The surface that this minibinder covers on its target, the guanine nucleotide exchange factor MSS4 homolog, is made of a short helical stretch, several strands and the loops around them. It mixes methionine and aromatic side chains with charged groups and exposed backbone. The structures and binding effects described here all come from computation, and none has been measured at the bench.

The target sequence: MDGNNECSNKTETEPKHFEKEIEDGMNRRTIKCKYCQSVILTPGSGDYFERDFQLPLMKQKKEACPETECVSSFWVVKDMFTFQNVGFSNTVGTTKYLTCADCEAGPIGYHDLNTRISYVALNRVSHTN

The starting binder, 63 residues long: QIVYKFAKAKKLLLKFFRQLNPKMQELAKEDMENVVYTSEDYTEEELIAMAYEIKDKYFKLQQ

Predicted complex (target, then binder):
């Protein structure tokens, strides 16, 4: 019925891009907001994980976005207090979306209410020293 | 529709959490998480007040 979920083939071209950021399965470098450079995660605080998720398109402004794209590479954060800076959306189904708490750019990832685990999309944040 | 209205309260909770010693951090997590998971029921001002109430509770206990 809805057979246009295109998550199946996008990961083939991204492993090399993100491999340099993964050390011992964790983020080697500091993770920051792309727009305001606020620190989101310190080195070693997120665990690399691959899963397919339809994440709403990222906006610089806080307007609702009905469109999604498939994102498949994440930093997993199991304790919300590990974040240096993160905001949470209202609940949408079983999900709260993550944003930069300083500038509200997002979503940078999602939070699963069933497991209370957060997932930060690698392509929605900056990795810097 | 995605709405981000509690960012200031969340920043306060993280700030207060980091000022607690490790024992108080473990005790405070449930109260602080509850603010995040019930945030839709409150205004931003109410969420900020809840953050300060949690701060006062746990800072008194660690003294």
């Amino acid at each position: 019925m809805d057979g246009n979920n295109e998550c199946s083939n996008k990961t083939e071209t991204e492993p090399k891009h993100f491999e340099k950021e993964i050390e011992d399965g964790m983020n080697r470098r500091t993770i920051k907001c792309k727009y305001c450079q606020s620190v989101i995660l310190t080195p070693g605080s997120g665990d690399y994980f691959e899963r397919d998720f339809q994440l709403p398109l990222m906006k610089q402004k806080k307007e609702a976005c009905p469109e999604t794209e498939c994102v498949s590479s994440f930093w997993v954060v199991k304790d919300m207090f590990t974040f240096q800076n993160v905001g949470f959306s209202n609940t949408v189904g079983t999900t709260k979306y993550l944003t930069c708490a300083d500038c509200e750019a997002g979503p940078i990832g999602y939070h699963d209410l069933n497991t209370r685990i957060s997932y930060v999309a690698l392509n929605r944040v900056s990795h810097t020293n | 529709q995605i709405v981000y209205k509690f960012a200031k309260a969340k920043k306060l909770l993280l700030k207060f959490f980091r000022q607690l010693n490790p024992k108080m951090q473990e005790l405070a997590k449930e109260d602080m998480e509850n603010v995040v998971y019930t945030s839709e029921d409150y205004t931003e001002e109410e969420l900020i007040a809840m953050a300060y109430e949690i701060k006062d509770k746990y800072f008194k206990l660690q003294q």

The binder meets this surface with its opening loop and its first two helices. Each design makes one or more swaps in the parent sequence, meaning the best sequence so far, and is judged against it.

What happens if we make K29R in the binder's second helix? Predicted binding stays about the same. The lysine forms a salt bridge with target D79 and rests against target F81, and arginine does both as well. Either long, positive side chain seems to serve, and the parent sequence keeps K29.

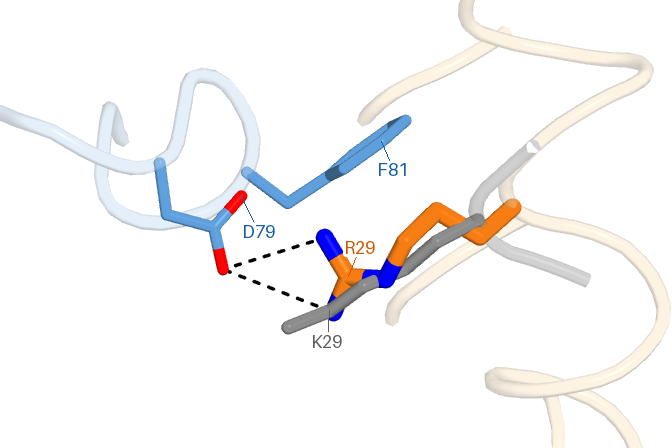
K29R beside target D79 and F81, with the old side chain in gray, the new one in orange and target residues in blue. These views use one predicted model apiece and draw its polar contacts as dashes; the text follows the consensus of the predictions, so the two can differ.

How about a swap in each of the first two helices, L14V+Y37D? The pair is predicted to diminish binding. Binder L14 lies against target F81, whereas the shorter valine only grazes F81 and F83. Binder Y37 fits against target M80, H111, L113 and R116 and hydrogen bonds to H111; aspartate trades all that for a salt bridge with R116. Binder K10 gains a hydrogen bond to the backbone of target V86. Lost packing is the likely cost, though we cannot divide it between the swaps, and neither is kept.

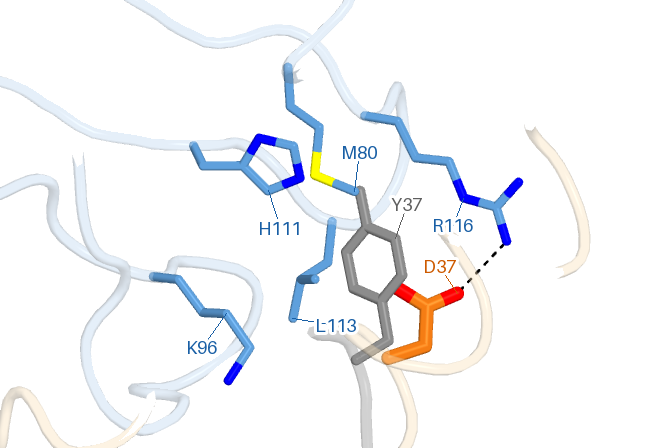
Y37D with target M80, K96, H111, L113 and R116.

Suppose we combine a swap in the opening loop with the earlier arginine, as V3E+K29R? This design leaves predicted binding essentially unchanged, so the parent sequence stands. Binder position 3 hydrogen bonds to target N90 through its backbone, which glutamate supplies just as valine does. Binder R29 again preserves the contacts with target D79 and F81.

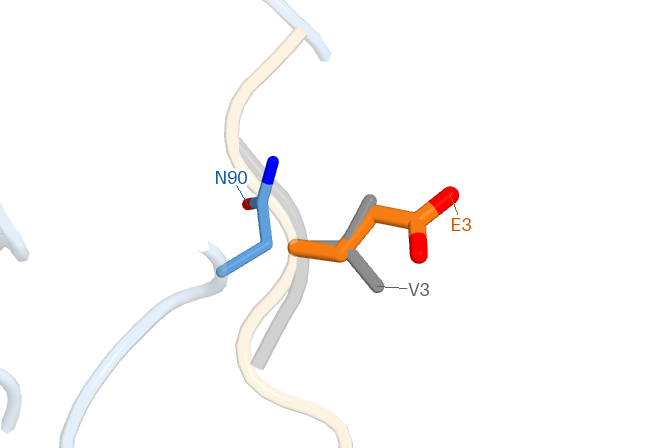
V3E next to target N90.

What do you expect from Y37Q+E40T, both in the second helix? Together they are predicted to diminish binding sharply, and both are dropped. Of the tyrosine's contacts, glutamine retains only the one with target R116. Binder E40 lies against target N90 and T91, hydrogen bonds to T91 and forms a salt bridge with K96; threonine hydrogen bonds to T91 and K96 but lacks the packing and the charge. New contacts elsewhere, including a salt bridge from binder E33 to target R116, evidently do not compensate. This design alone cannot tell us which swap costs more.

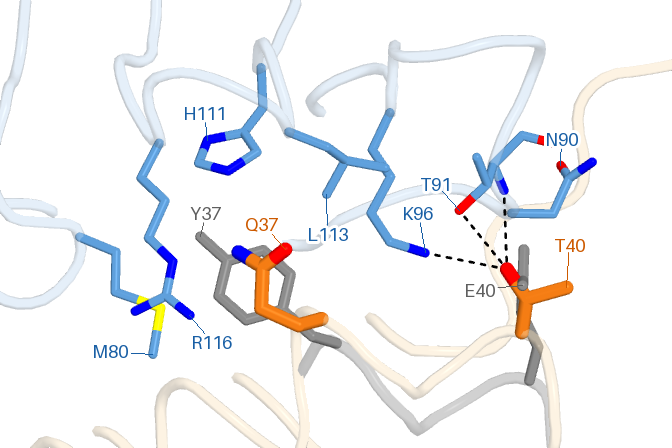
Y37Q+E40T among target M80, N90, T91, K96, H111, L113 and R116.

And if we shorten the acid at position 40, with E40D? The swap is predicted to boost binding, and it enters the parent sequence. Aspartate keeps the packing on target N90 and T91, the hydrogen bonds to T91 and the salt bridge with K96. Next door, binder S39 gains a hydrogen bond to target K96. Perhaps the shorter side chain lets this part of the helix settle more comfortably while preserving the charge pair.

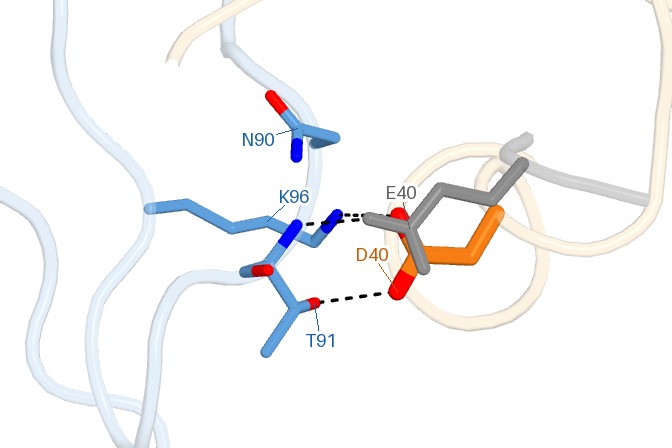
E40D with target N90, T91 and K96.

What does a smaller ring do at position 37, in Y37H? Histidine is predicted to diminish binding, so the tyrosine stays. The new ring still hydrogen bonds to target H111 and touches L113 and R116, but it no longer packs against M80 or H111. That suggests the hydrogen bond is insufficient without the tyrosine's broader contact.

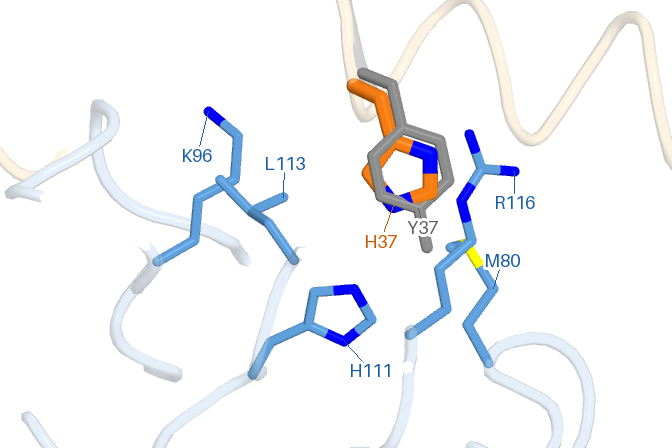
Y37H with target M80, K96, H111, L113 and R116.

How does the opening loop respond to F6I? We see no real change in predicted binding, and the swap is not kept. Isoleucine leans on target F88 as phenylalanine does, while binder R18 loses its hydrogen bond to the backbone of target F83. An aromatic ring appears dispensable at binder position 6.

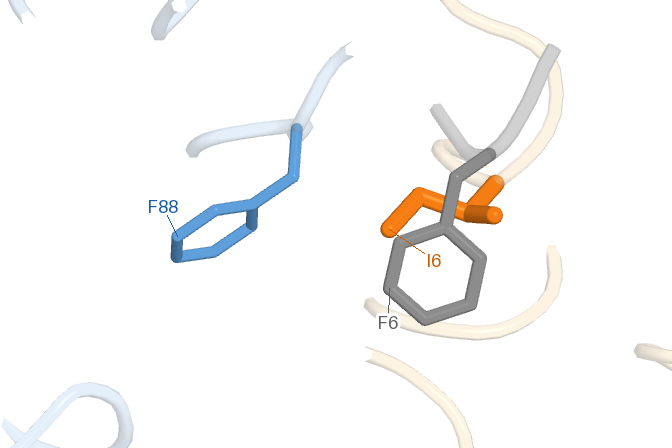
F6I beside target F88.

What happens when Y37Q comes by itself? It is predicted to diminish binding greatly, and the parent sequence is unchanged. Glutamine touches target L113 and hydrogen bonds to its backbone, but gives up the tyrosine's contacts with M80, H111 and R116. Nearby, binder E30 gains a salt bridge with target R116, and binder E33 loses contact with target F81. This time the loss belongs to a single swap, probably because a flexible amide cannot cover the surface that the ring covers.

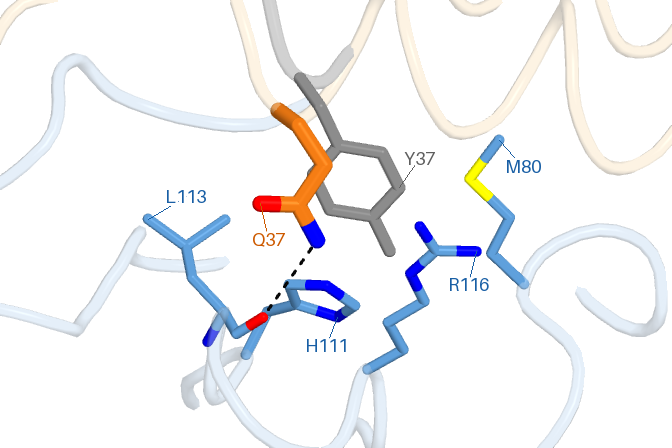
Y37Q with target M80, H111, L113 and R116.

Then what about a larger ring, Y37W? This swap is predicted to diminish binding too. Tryptophan reaches the same target residues as tyrosine, M80, H111, L113 and R116, but makes no hydrogen bond to H111. Compare histidine, which keeps the bond and loses some packing: the site seems to reward having both, and Y37 remains.

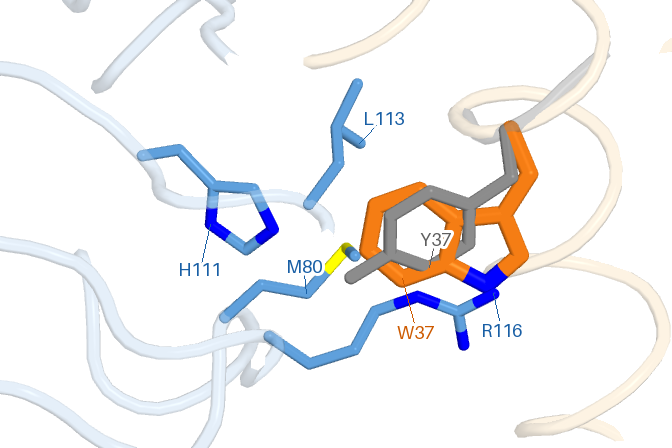
Y37W against target M80, H111, L113 and R116.

What follows from exchanging positive side chains in the first helix, with R18K? Computed binding holds about level. Arginine hydrogen bonds to the backbone of target F81 and F83, while lysine bonds to target Q84 instead. One polar attachment may be standing in for the other, and the parent sequence retains R18.

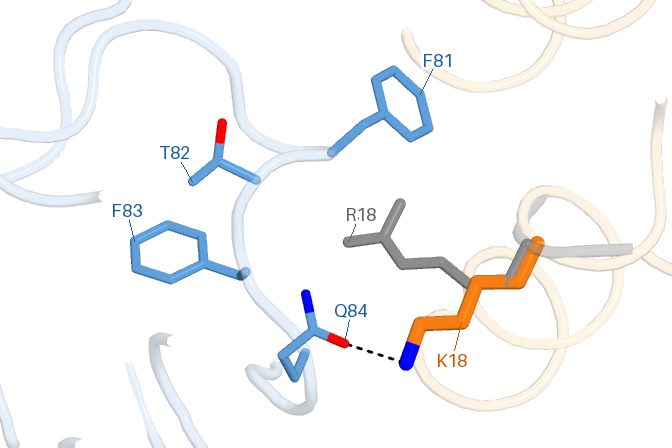
R18K near target F81, T82, F83 and Q84.

Suppose position 29 becomes hydrophobic, with K29L? Leucine is predicted to diminish binding and is set aside. It keeps the contact with target F81 but cannot form the salt bridge with D79. Among other shifts, binder E33 comes away from target F81. Since arginine keeps the bridge and is tolerated, the positive charge is probably what matters here.

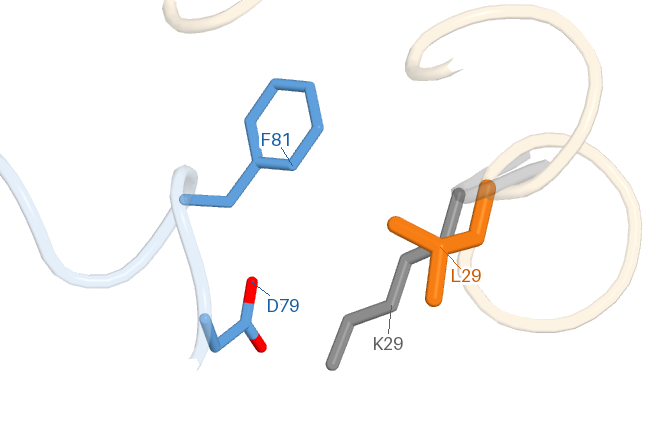
K29L with target D79 and F81.

What does extra bulk at the start of the first helix do, in A7F? It makes little difference to predicted binding, and A7 stays. In the parent sequence, alanine touches target E104; phenylalanine adds target T99 and A101, and binder Y4 picks up target P107. The contacts do not explain why this wider coverage earns nothing.

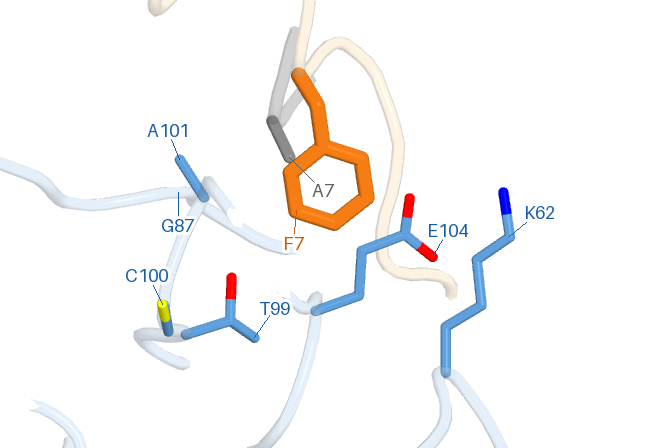
A7F with nearby target residues, including T99, A101 and E104.

One turn along that helix, how does K11T fare? Binding is predicted to be much as before. The lysine's salt bridge with target D102 gives way to a hydrogen bond from threonine to target N85. The new bond may offset the loss, or the bridge may be worth little, as is common for charges exposed to water. We continue with K11.

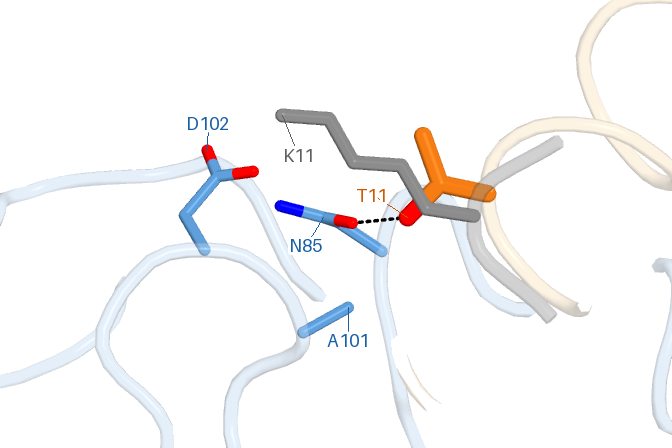
K11T with target N85, A101 and D102.

What if we change the opening loop in two places, with V3E+F6A? This design is predicted to boost binding and becomes the parent sequence. Binder E3 keeps the valine's backbone hydrogen bonds to target N90, and A6 only brushes target F88, where the phenylalanine makes fuller contact. Binder L14 gains contact with target Q84, while some contacts disappear, including the packing of binder D40 on target T91. These changes offer no clear reason for the gain. V3E looks neutral alongside K29R, but F6A is never tried alone, so the credit stays with the pair.

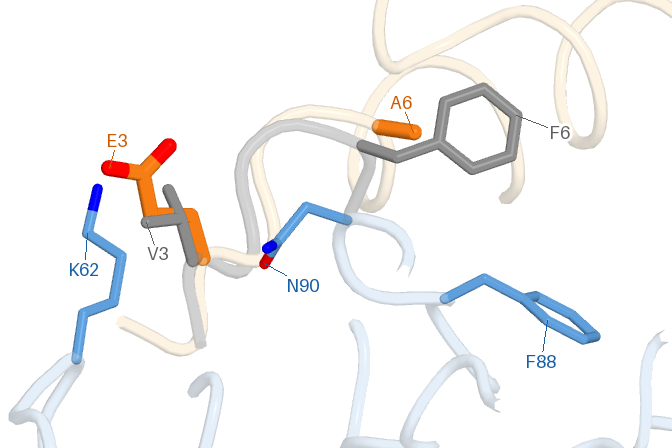
V3E+F6A with target K62, F88 and N90.

How does an aromatic ring do in place of a lysine in the first helix, with K10F? It is predicted to boost binding substantially, and we carry it forward. The lysine lies against target M80 and F88 and hydrogen bonds to the M80 backbone. Phenylalanine gives up that bond and nestles among target M80, F81, V86 and F88. These are all hydrophobic side chains, so a ring plausibly suits them better than a charged group that must shed water to approach. Binder A6 also settles against target F88 and forms a backbone hydrogen bond with it, and binder Y4 reaches target G106.

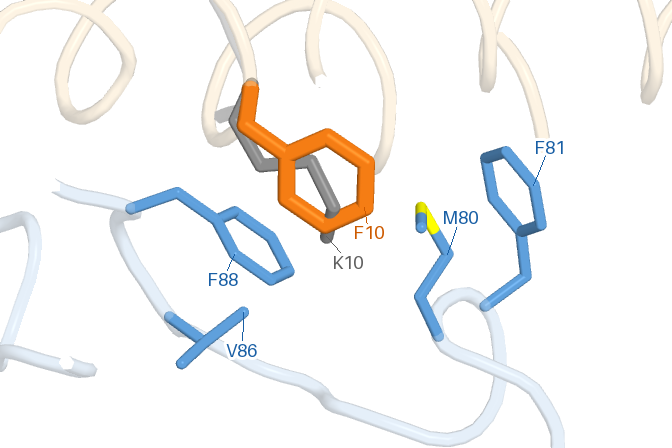
K10F among target M80, F81, V86 and F88.

What comes of reversing a charge in the third helix, with E53K? Predicted binding is about the same, and the swap is left out. Neither glutamate nor lysine makes lasting contact with the target from this position, which probably accounts for the indifference.

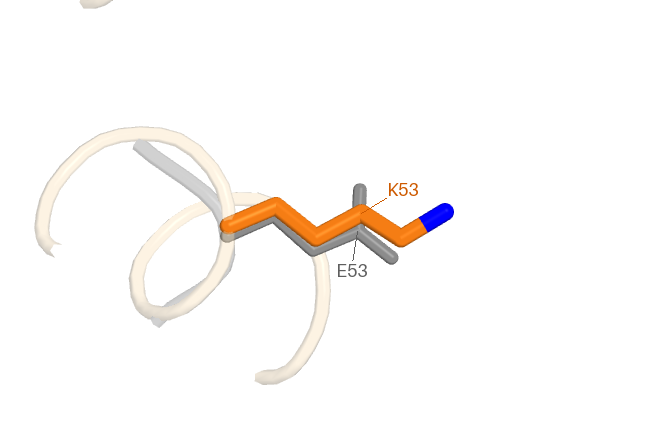
E53K, with no target residue close enough to be drawn.

The best design overall is therefore V3E+F6A+K10F+E40D. Together these swaps are predicted to boost binding far above that of the starting binder, and the interface is modelled with confidence.

Its sequence: QIEYKAAKAFKLLLKFFRQLNPKMQELAKEDMENVVYTSDDYTEEELIAMAYEIKDKYFKLQQ

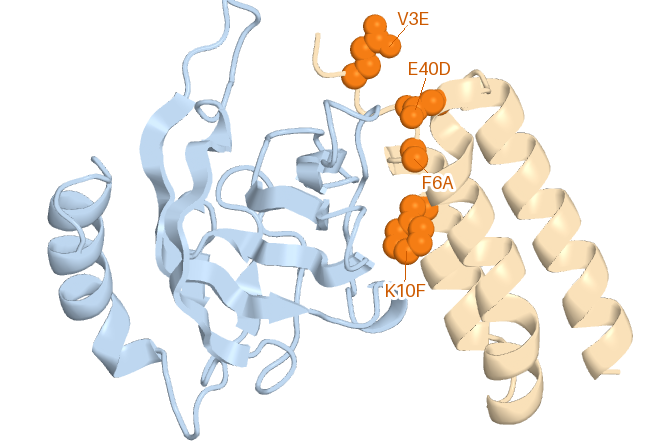
The whole final complex, with the target in pale blue, the binder in pale orange and the side chains that differ from the start as orange spheres.

So what does this target want from a binder? The predictions favor hydrophobic cover for target M80, F81, V86 and F88, with phenylalanine at binder position 10. Binder L14, F17, M32 and V36 also line that patch, though none is tested alone. At position 37 they favor tyrosine, which combines broad packing with a hydrogen bond to target H111. They also favor a positive side chain at position 29, facing target D79, and aspartate over glutamate at position 40, facing target T91 and K96. The opening loop holds target F88 and N90 through its backbone, and does best with E3 and A6 together.

The swaps to avoid, on these predictions, are those that replace binder Y37, especially with glutamine, or remove the charge at position 29. The single swaps tried at binder positions 7, 11, 18 and 53 make little difference. What the predictions reward is a side chain matched to its surroundings: a hydrophobic ring at 10, a positive charge at 29, a hydrogen-bonding tyrosine ring at 37 and a short acid at 40.